The target is a DUF2017 family protein from Microbacteriaceae, possibly a single domain of it.

Target sequence: MTRIRRNRDGRIAVTLSADEFIALTRMEADLLGTLADRLRSIADGAVVPSPLFPDAYRDDDHASAEFHSLTDVDLVTAKSDGARGVMDAFTDAEPTTSGSLLRGERAARTATFDDQGVHALLRNVTDLRLLLADRLAIEHDGDEGLAGREHDLERALYWWLGETQERLVAALSIGAFGR

Starting minibinder sequence: MEEFEKKFEEFLEELDEDDPELKALYEYYFEKLKKAKESGNESKAYNYKEILEILQQMIIEIKKKKQ

Predicted starting complex, target first:
């Protein structure tokens, strides 16, 4: 179960179970692949709509293509850096509960973040949610998306990320003591 | 241990350029695994082995879907 708390030193600690770390790693790698495909599409002039890349000119195909050619490379770079940073943070984290080895359980992982790091994590969580929402045909929060059991895992991950995002925002608000 | 390290290295050598981003991620964490083993940091070596296994399974799944 994901745990989020503010430490005595003012940083925010995020704890993932082993299964949550696996799910996050798979989603981050998937996002990075999608972002790389976007760069190829830009280079080929074959850009398609995506919720990951805002389109200010959806009513004008020429203006839309020009807008994306000017902005999407920077967005890919920023989103890719964010995904890699989050992967590194949890991969490098020390296992939290070595005492669980007697029960054969995999240890949870805790990464700590300053406020800037939490904002970077929030941006990455938003990107992962947009990736899943696109695949599920979710148009707004609260929508269940495509029906069928083949999407059960993706829907669960989408809801888990939404809950995580809300708890991260709440943790930032609690720590805002004006210092 | 060296047996796991050799297994990951052999898998890396079999990768082609079809999934360059996944290959790059695999290479990145494989280098981290090697350095952790050299420094005796078994906790980090375990962490890098886990992510390498996750990436390996993703690559295998992708190759199966292309058939």
């Amino acid at each position: 179960m994901t745990r989020i708390r503010r430490n005595r030193d003012g940083r925010i600690a995020v704890t993932l179970s082993a299964d949550e770390f696996i799910a996050l790693t798979r989603m981050e790698a998937d996002l990075l692949g999608t972002l790389a495909d976007r760069l190829r599409s830009i280079a080929d002039g074959a850009v398609v709509p995506s919720p990951l890349f805002p389109d200010a000119y959806r009513d004008d195909d020429h203006a839309s293509a020009e807008f994306h050619s000017l902005t999407d490379v920077d967005l890919v770079t920023a989103k890719s850096d964010g995904a890699r940073g989050v992967m590194d943070a949890f991969t490098d984290a020390e296992p939290t509960t070595s005492g669980s080895l007697l029960r054969g359980e995999r240890a949870a992982r805790t990464a700590t973040f300053d406020d800037q790091g939490v904002h970077a994590l929030l941006r990455n969580v938003t990107d992962l949610r947009l990736l899943l929402a696109d695949r599920l045909a979710i148009e707004h929060d609260g929508d269940e998306g495509l029906a069928g059991r083949e999407h059960d895992l993706e829907r669960a991950l989408y809801w888990w990320l939404g809950e995580t995002q809300e708890r991260l925002v709440a943790a930032l608000s609690i720590g805002a003591f004006g210092r | 241990m060296e047996e796991f390290e050799k297994k990951f290295e052999e898998f890396l050598e079999e990768l082609d350029e079809d999934d360059p981003e996944l290959k790059a991620l695999y290479e990145y964490y494989f280098e981290k695994l090697k350095k952790a083993k050299e420094s005796g940091n078994e906790s980090k070596a375990y962490n890098y082995k886990e992510i390498l296994e996750i990436l390996q399974q993703m690559i295998i799944e992708i190759k199966k879907k292309k058939q």

All structures and outcomes below are a structural model's predictions, plausible but untested by experiment.

## Design 1

Binder Ala24, in helix 2, has no lasting contact with the target. What does p.Ala24Gln do?

Prediction: The design ranks about level with the start, which remains the working design. Glutamine finds no steady partner either, which probably explains the indifference.

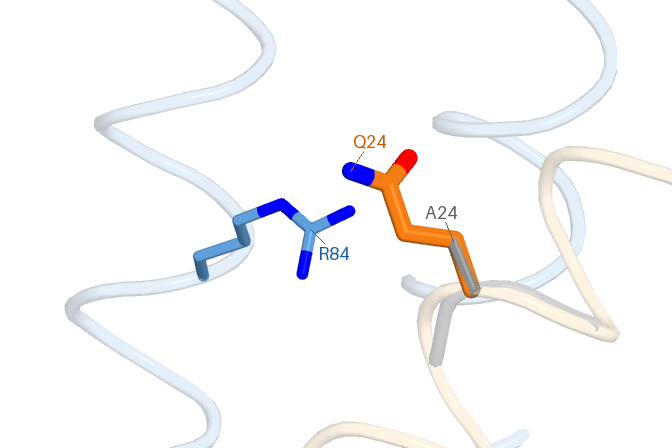
The p.Ala24Gln change with target Arg84, showing the old side chain in gray, the new in orange and the target in blue. In every panel, a dashed line is a polar contact in that particular model; the text counts only contacts that most of the models share.

## Design 2

Binder Glu50, in helix 3, forms salt bridges with target Arg106 and Arg109. How does p.Glu50Trp fare?

Prediction: It ranks far worse and is dropped. Tryptophan lies against target Arg106, and the binder shifts, taking its Leu25 away from target Ala29 and Met87. The large ring may not fit the original arrangement.

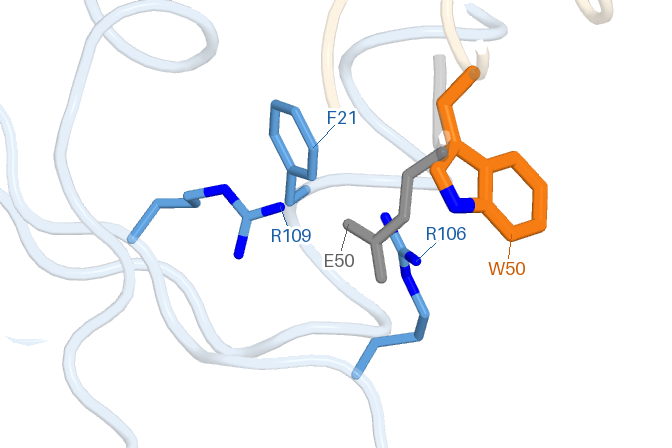
The p.Glu50Trp change with target Phe21, Arg106 and Arg109.

## Design 3

What if p.Glu50Arg instead reverses the binder charge that pairs with those two target arginines?

Prediction: This too ranks far lower, so Glu50 stays. The new arginine only grazes target Ile22, and the binder shifts again. A long, positive side chain is probably hard to accommodate beside the target's own arginines.

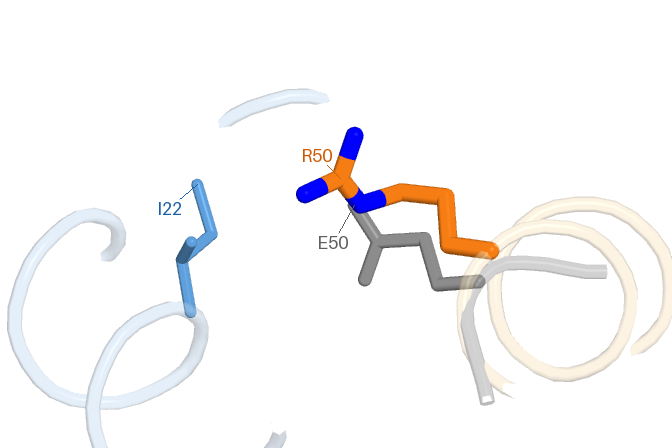
The p.Glu50Arg change with target Ile22, the old binder overlaid on the new pose.

## Design 4

Further along helix 3, binder Glu61 makes a salt bridge to target Arg26. What follows when p.Glu61Gln removes its charge?

Prediction: The design ranks much worse and is set aside. Gln61 keeps no regular contact with the target, suggesting that the charge pair matters in the starting interface.

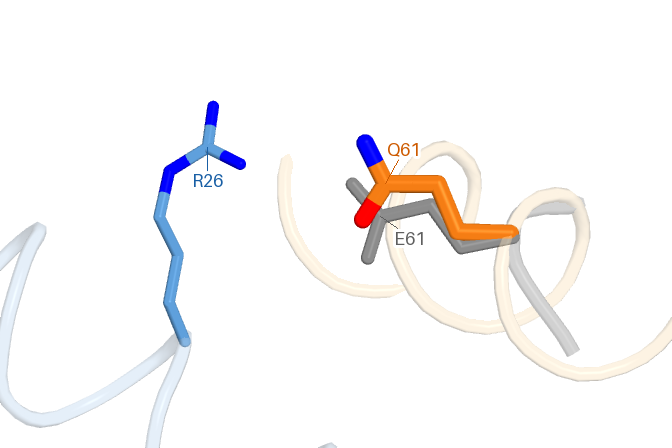
The p.Glu61Gln change with target Arg26, the old binder overlaid on the new pose.

## Design 5

Binder Met58, in helix 3, rests against target Arg26, Ala29 and Asp30. What is the effect of p.Met58Gln?

Prediction: It ranks better and becomes the working design. Glutamine still touches target Arg26 and Ala29 and adds hydrogen bonds to Arg26 and Asp30. An amide, which both donates and accepts such bonds, likely suits this charged patch better than methionine. Binder Glu61 loses its salt bridge, so that pair appears dispensable here.

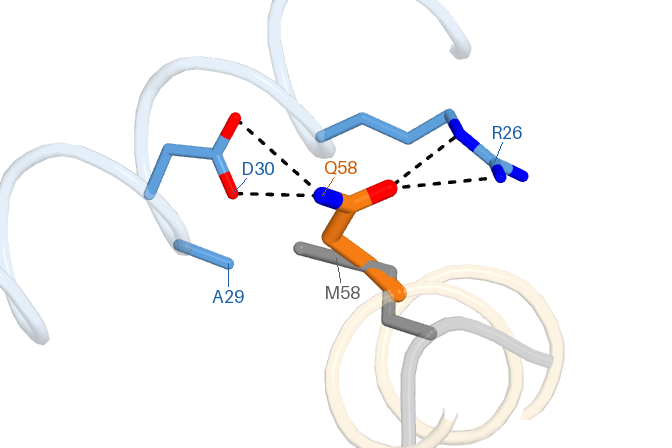
The p.Met58Gln change with target Arg26, Ala29 and Asp30.

## Design 6

Binder Tyr48, in helix 3, leans on target Thr91 and hydrogen-bonds to Asp92. What happens when p.Tyr48Phe deletes its hydroxyl?

Prediction: The result ranks lower than the working design, which keeps tyrosine. Phenylalanine cannot make the hydrogen bond and scarcely reaches target Thr91. The hydroxyl probably holds the ring in place.

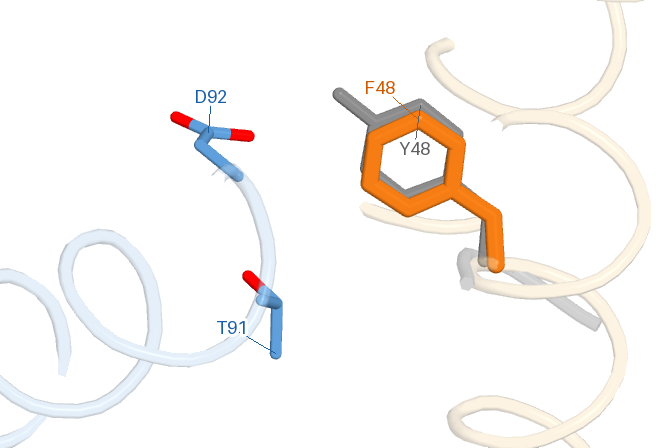
The p.Tyr48Phe change with target Thr91 and Asp92.

## Design 7

Binder Tyr46, also in helix 3, contacts target Leu101 and hydrogen-bonds to the backbone of Glu105. Where does p.Tyr46Leu rank?

Prediction: The rank is essentially unchanged, and the change is not kept. Leucine makes no lasting target contact, so the tyrosine's interactions seem to contribute little.

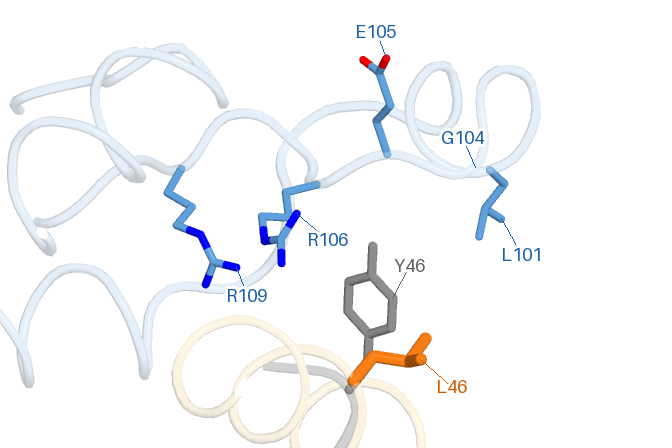
The p.Tyr46Leu change with target Leu101, Gly104, Glu105, Arg106 and Arg109.

## Design 8

Binder Ile62, late in helix 3, sits against target Ala29. How does p.Ile62Met compare?

Prediction: The two rank about equally, and isoleucine stays. Methionine covers target Ala29 and Asp30. Binder Glu61 regains its salt bridge while Gln58 loses its hydrogen bond to target Asp30, so gains and losses may cancel.

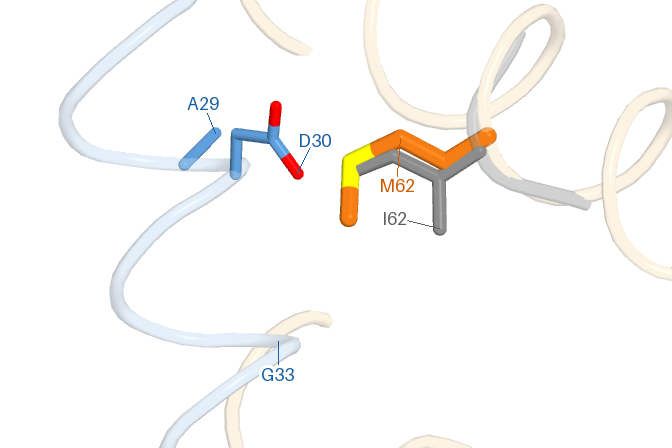
The p.Ile62Met change with target Ala29, Asp30 and Gly33.

## Design 9

Binder Tyr29, in helix 2, hydrogen-bonds to the side chain and backbone of target Asp88 and touches Thr91. What comes of p.Tyr29Arg?

Prediction: It ranks far worse and is discarded. The binder cannot be placed reliably, leaving no new contacts to interpret. Arginine can pair with aspartate in principle, but perhaps cannot replace the ring's shape and hydroxyl position.

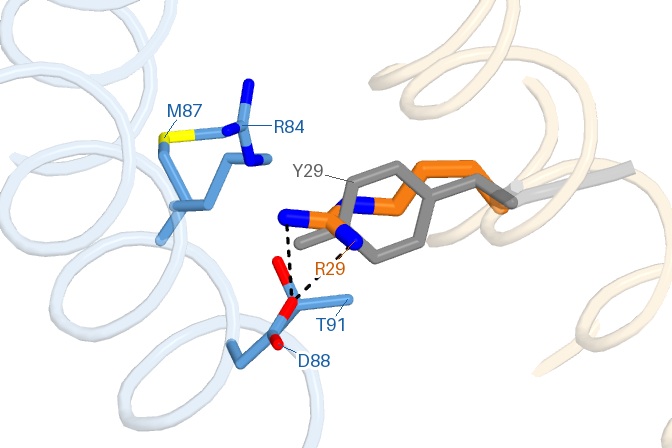
The p.Tyr29Arg change with target Arg84, Met87, Asp88 and Thr91.

## Design 10

Binder Ile54, in helix 3, nestles among target Phe21, Ile22 and Thr25. What does p.Ile54Tyr do there?

Prediction: The design ranks much lower, so Ile54 remains. Tyrosine meets target Ala18, Asp19, Ile22 and Arg106, hydrogen-bonding to Asp19, and the whole binder moves. The ring is probably too large for the original niche.

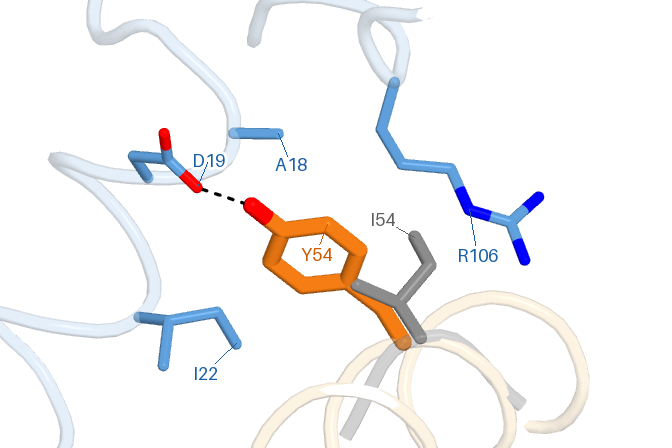
The p.Ile54Tyr change with target Ala18, Asp19, Ile22 and Arg106, the old binder overlaid on the new pose.

## Design 11

Binder Glu21, in helix 2, touches target Ala36 and forms a salt bridge with Arg84. How does p.Glu21Leu fare?

Prediction: It ranks higher, and Leu21 joins Gln58 in the working design. Leucine settles against target Leu32, Leu35 and Ala36, while binder Pro20 and Leu22 gain contacts on the same patch. Covering this nonpolar surface apparently outweighs the lost salt bridge.

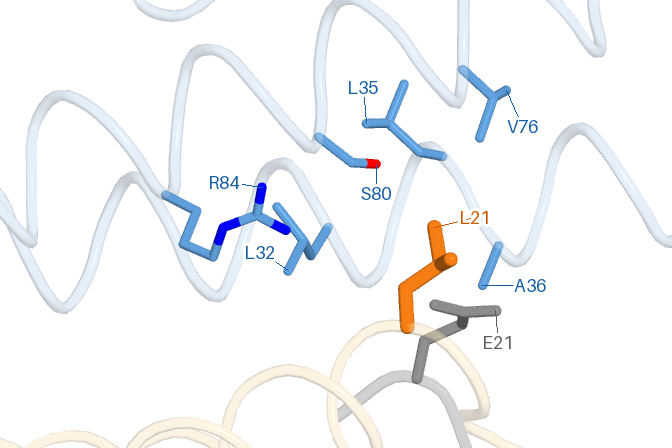
The p.Glu21Leu change with target Leu32, Leu35, Ala36, Val76, Ser80 and Arg84.

## Design 12

Binder Asn47, in helix 3, lies against target Thr91 and hydrogen-bonds to its backbone. What is the result of p.Asn47Val?

Prediction: Valine ranks far worse and is not adopted. It contacts target Thr91 and Arg109, but its side chain cannot hydrogen-bond. Binder Ile51 and Ile54 also lose some contacts, suggesting that asparagine helps seat the helix.

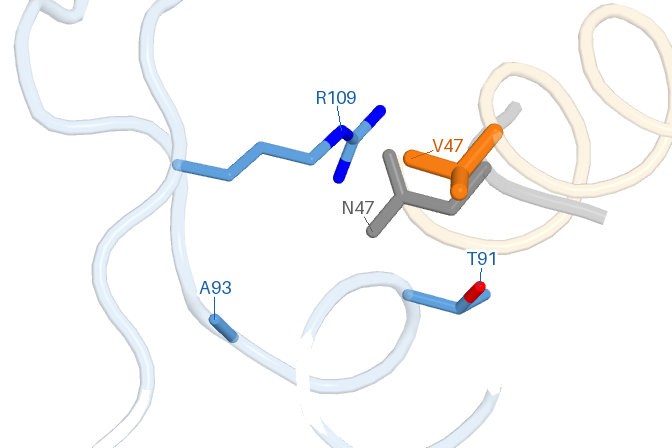
The p.Asn47Val change with target Thr91, Ala93 and Arg109.

## Design 13

Binder Ile51, in helix 3, fits between target Thr25, Met87 and Thr91. What happens with p.Ile51Glu?

Prediction: The design ranks far lower and is dropped. No dependable arrangement of the complex emerges. A likely cause is the cost of burying a negative charge against these uncharged residues.

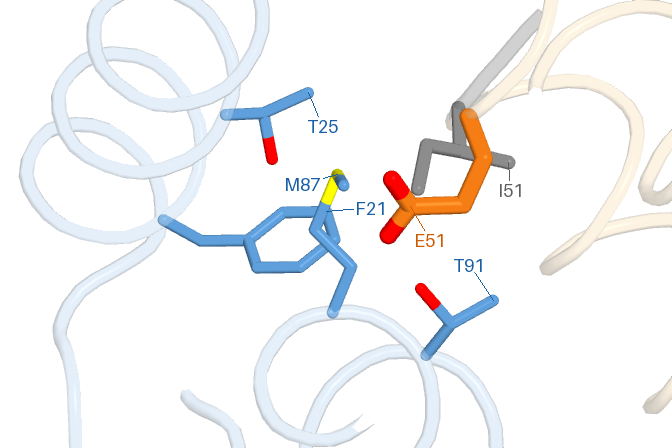
The p.Ile51Glu variant overlaid on the earlier pose, with target Phe21, Thr25, Met87 and Thr91.

## Design 14

Binder Leu25, in helix 2, presses against target Leu32 and Met87. What follows when p.Leu25Ala shortens it?

Prediction: The rank hardly moves, and leucine is retained. Alanine only brushes target Leu32 and Arg84, while binder Tyr29 regains contact with target Thr91. Neighbouring residues may supply enough packing without the larger side chain.

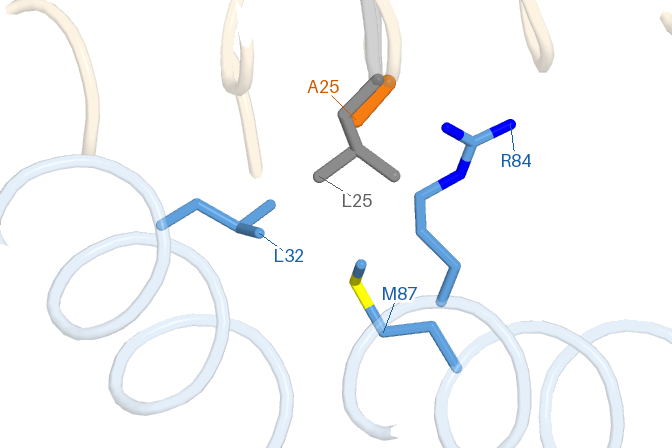
The p.Leu25Ala change with target Leu32, Arg84 and Met87.

## Design 15

Binder Ile51 still contacts target Thr25, Met87 and Thr91. How does p.Ile51Val compare?

Prediction: It ranks about the same, leaving the working design unchanged. Valine touches target Phe21 and Thr91, and binder Tyr29 and Leu55 take up contact with target Met87. Set beside the glutamate result, this suggests that nonpolar character matters more than exact size.

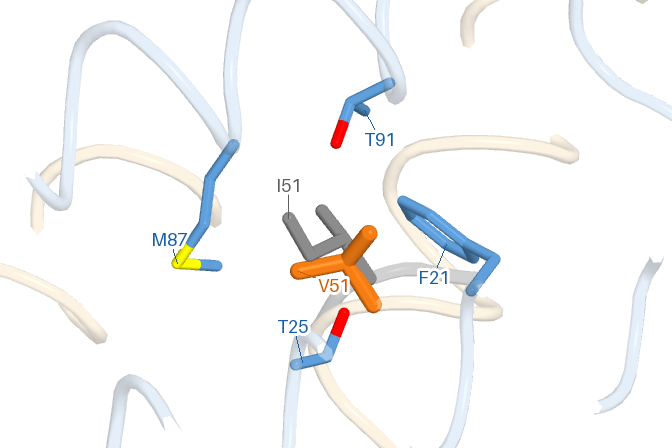
The p.Ile51Val change with target Phe21, Thr25, Met87 and Thr91.

## Design 16

Binder Ser43, early in helix 3, has no steady target partner in the working design. What does p.Ser43Glu bring?

Prediction: The two rank alike, and serine stays. Glutamate lands near the similarly charged target Glu94, but water at this edge of the interface may soften the repulsion.

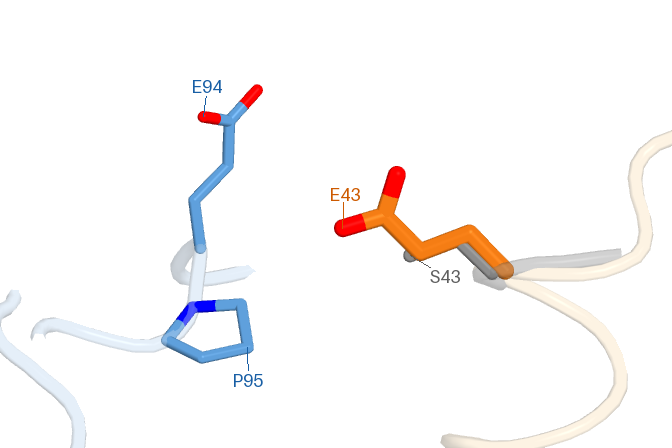
The p.Ser43Glu change with target Glu94 and Pro95.

## Design 17

Binder Glu50 now makes its salt bridge with target Arg109. Where does p.Glu50Ser rank?

Prediction: It ranks roughly level and is not carried forward. Serine hardly reaches target Arg109, so the bridge seems unnecessary here. Tryptophan and arginine probably suffer more from their added bulk or positive charge, although those changes are made in the starting design.

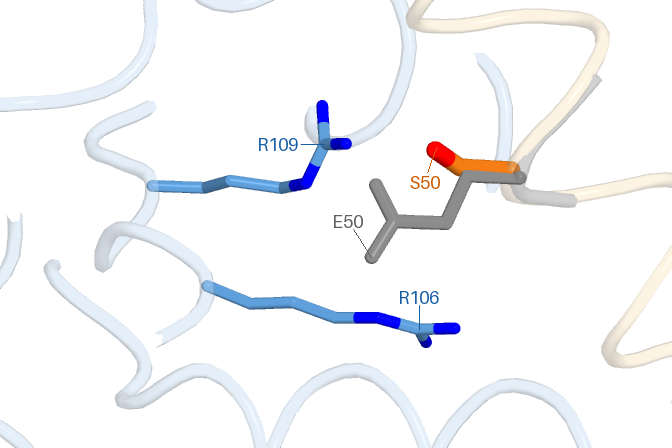
The p.Glu50Ser change with target Arg106 and Arg109.

## Design 18

Binder Ile62 still rests on target Ala29. What is the effect of p.Ile62Asn?

Prediction: The design ranks worse, so isoleucine remains. Asparagine leaves target Ala29 and just skims Asp30, though binder Glu61 recovers its salt bridge. Since methionine is tolerated, nonpolar contact with that alanine is probably what counts.

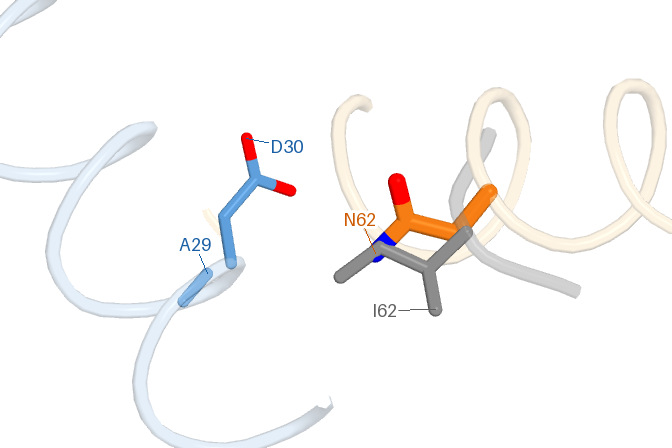
The p.Ile62Asn change with target Ala29 and Asp30.

## What the target favors

The best design overall combines p.Met58Gln and p.Glu21Leu. It ranks far better than the start, and its interface is predicted with confidence.

Final sequence: MEEFEKKFEEFLEELDEDDPLLKALYEYYFEKLKKAKESGNESKAYNYKEILEILQQQIIEIKKKKQ

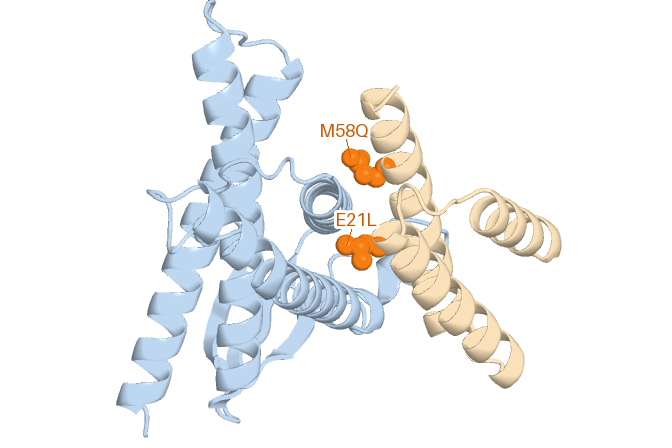
The final complex, with the target pale blue, the binder pale orange and the changed side chains, Leu21 and Gln58, as orange spheres.

The predictions favor nonpolar side chains along binder helices 2 and 3: leucine at 21 against target Leu32, Leu35 and Ala36; isoleucine or valine at 51 by target Thr91; isoleucine at 54 against target Phe21, Ile22 and Thr25; and isoleucine or methionine at 62 over target Ala29.

They also favor hydrogen bonds from binder Tyr29, Asn47 and Tyr48 to target Asp88, the Thr91 backbone and Asp92, respectively, and from binder Gln58 to target Arg26 and Asp30. Binder Glu61 is best kept, although its salt bridge comes and goes. Binder positions 24, 25, 43 and 46 each tolerate the one change tried, and 50 accepts serine.

In the binder, the predictions argue against bulky replacements at 50 or 54, a buried charge at 51, arginine at 29, a short polar side chain at 62, and removing the hydrogen-bonding groups at 47 or 48.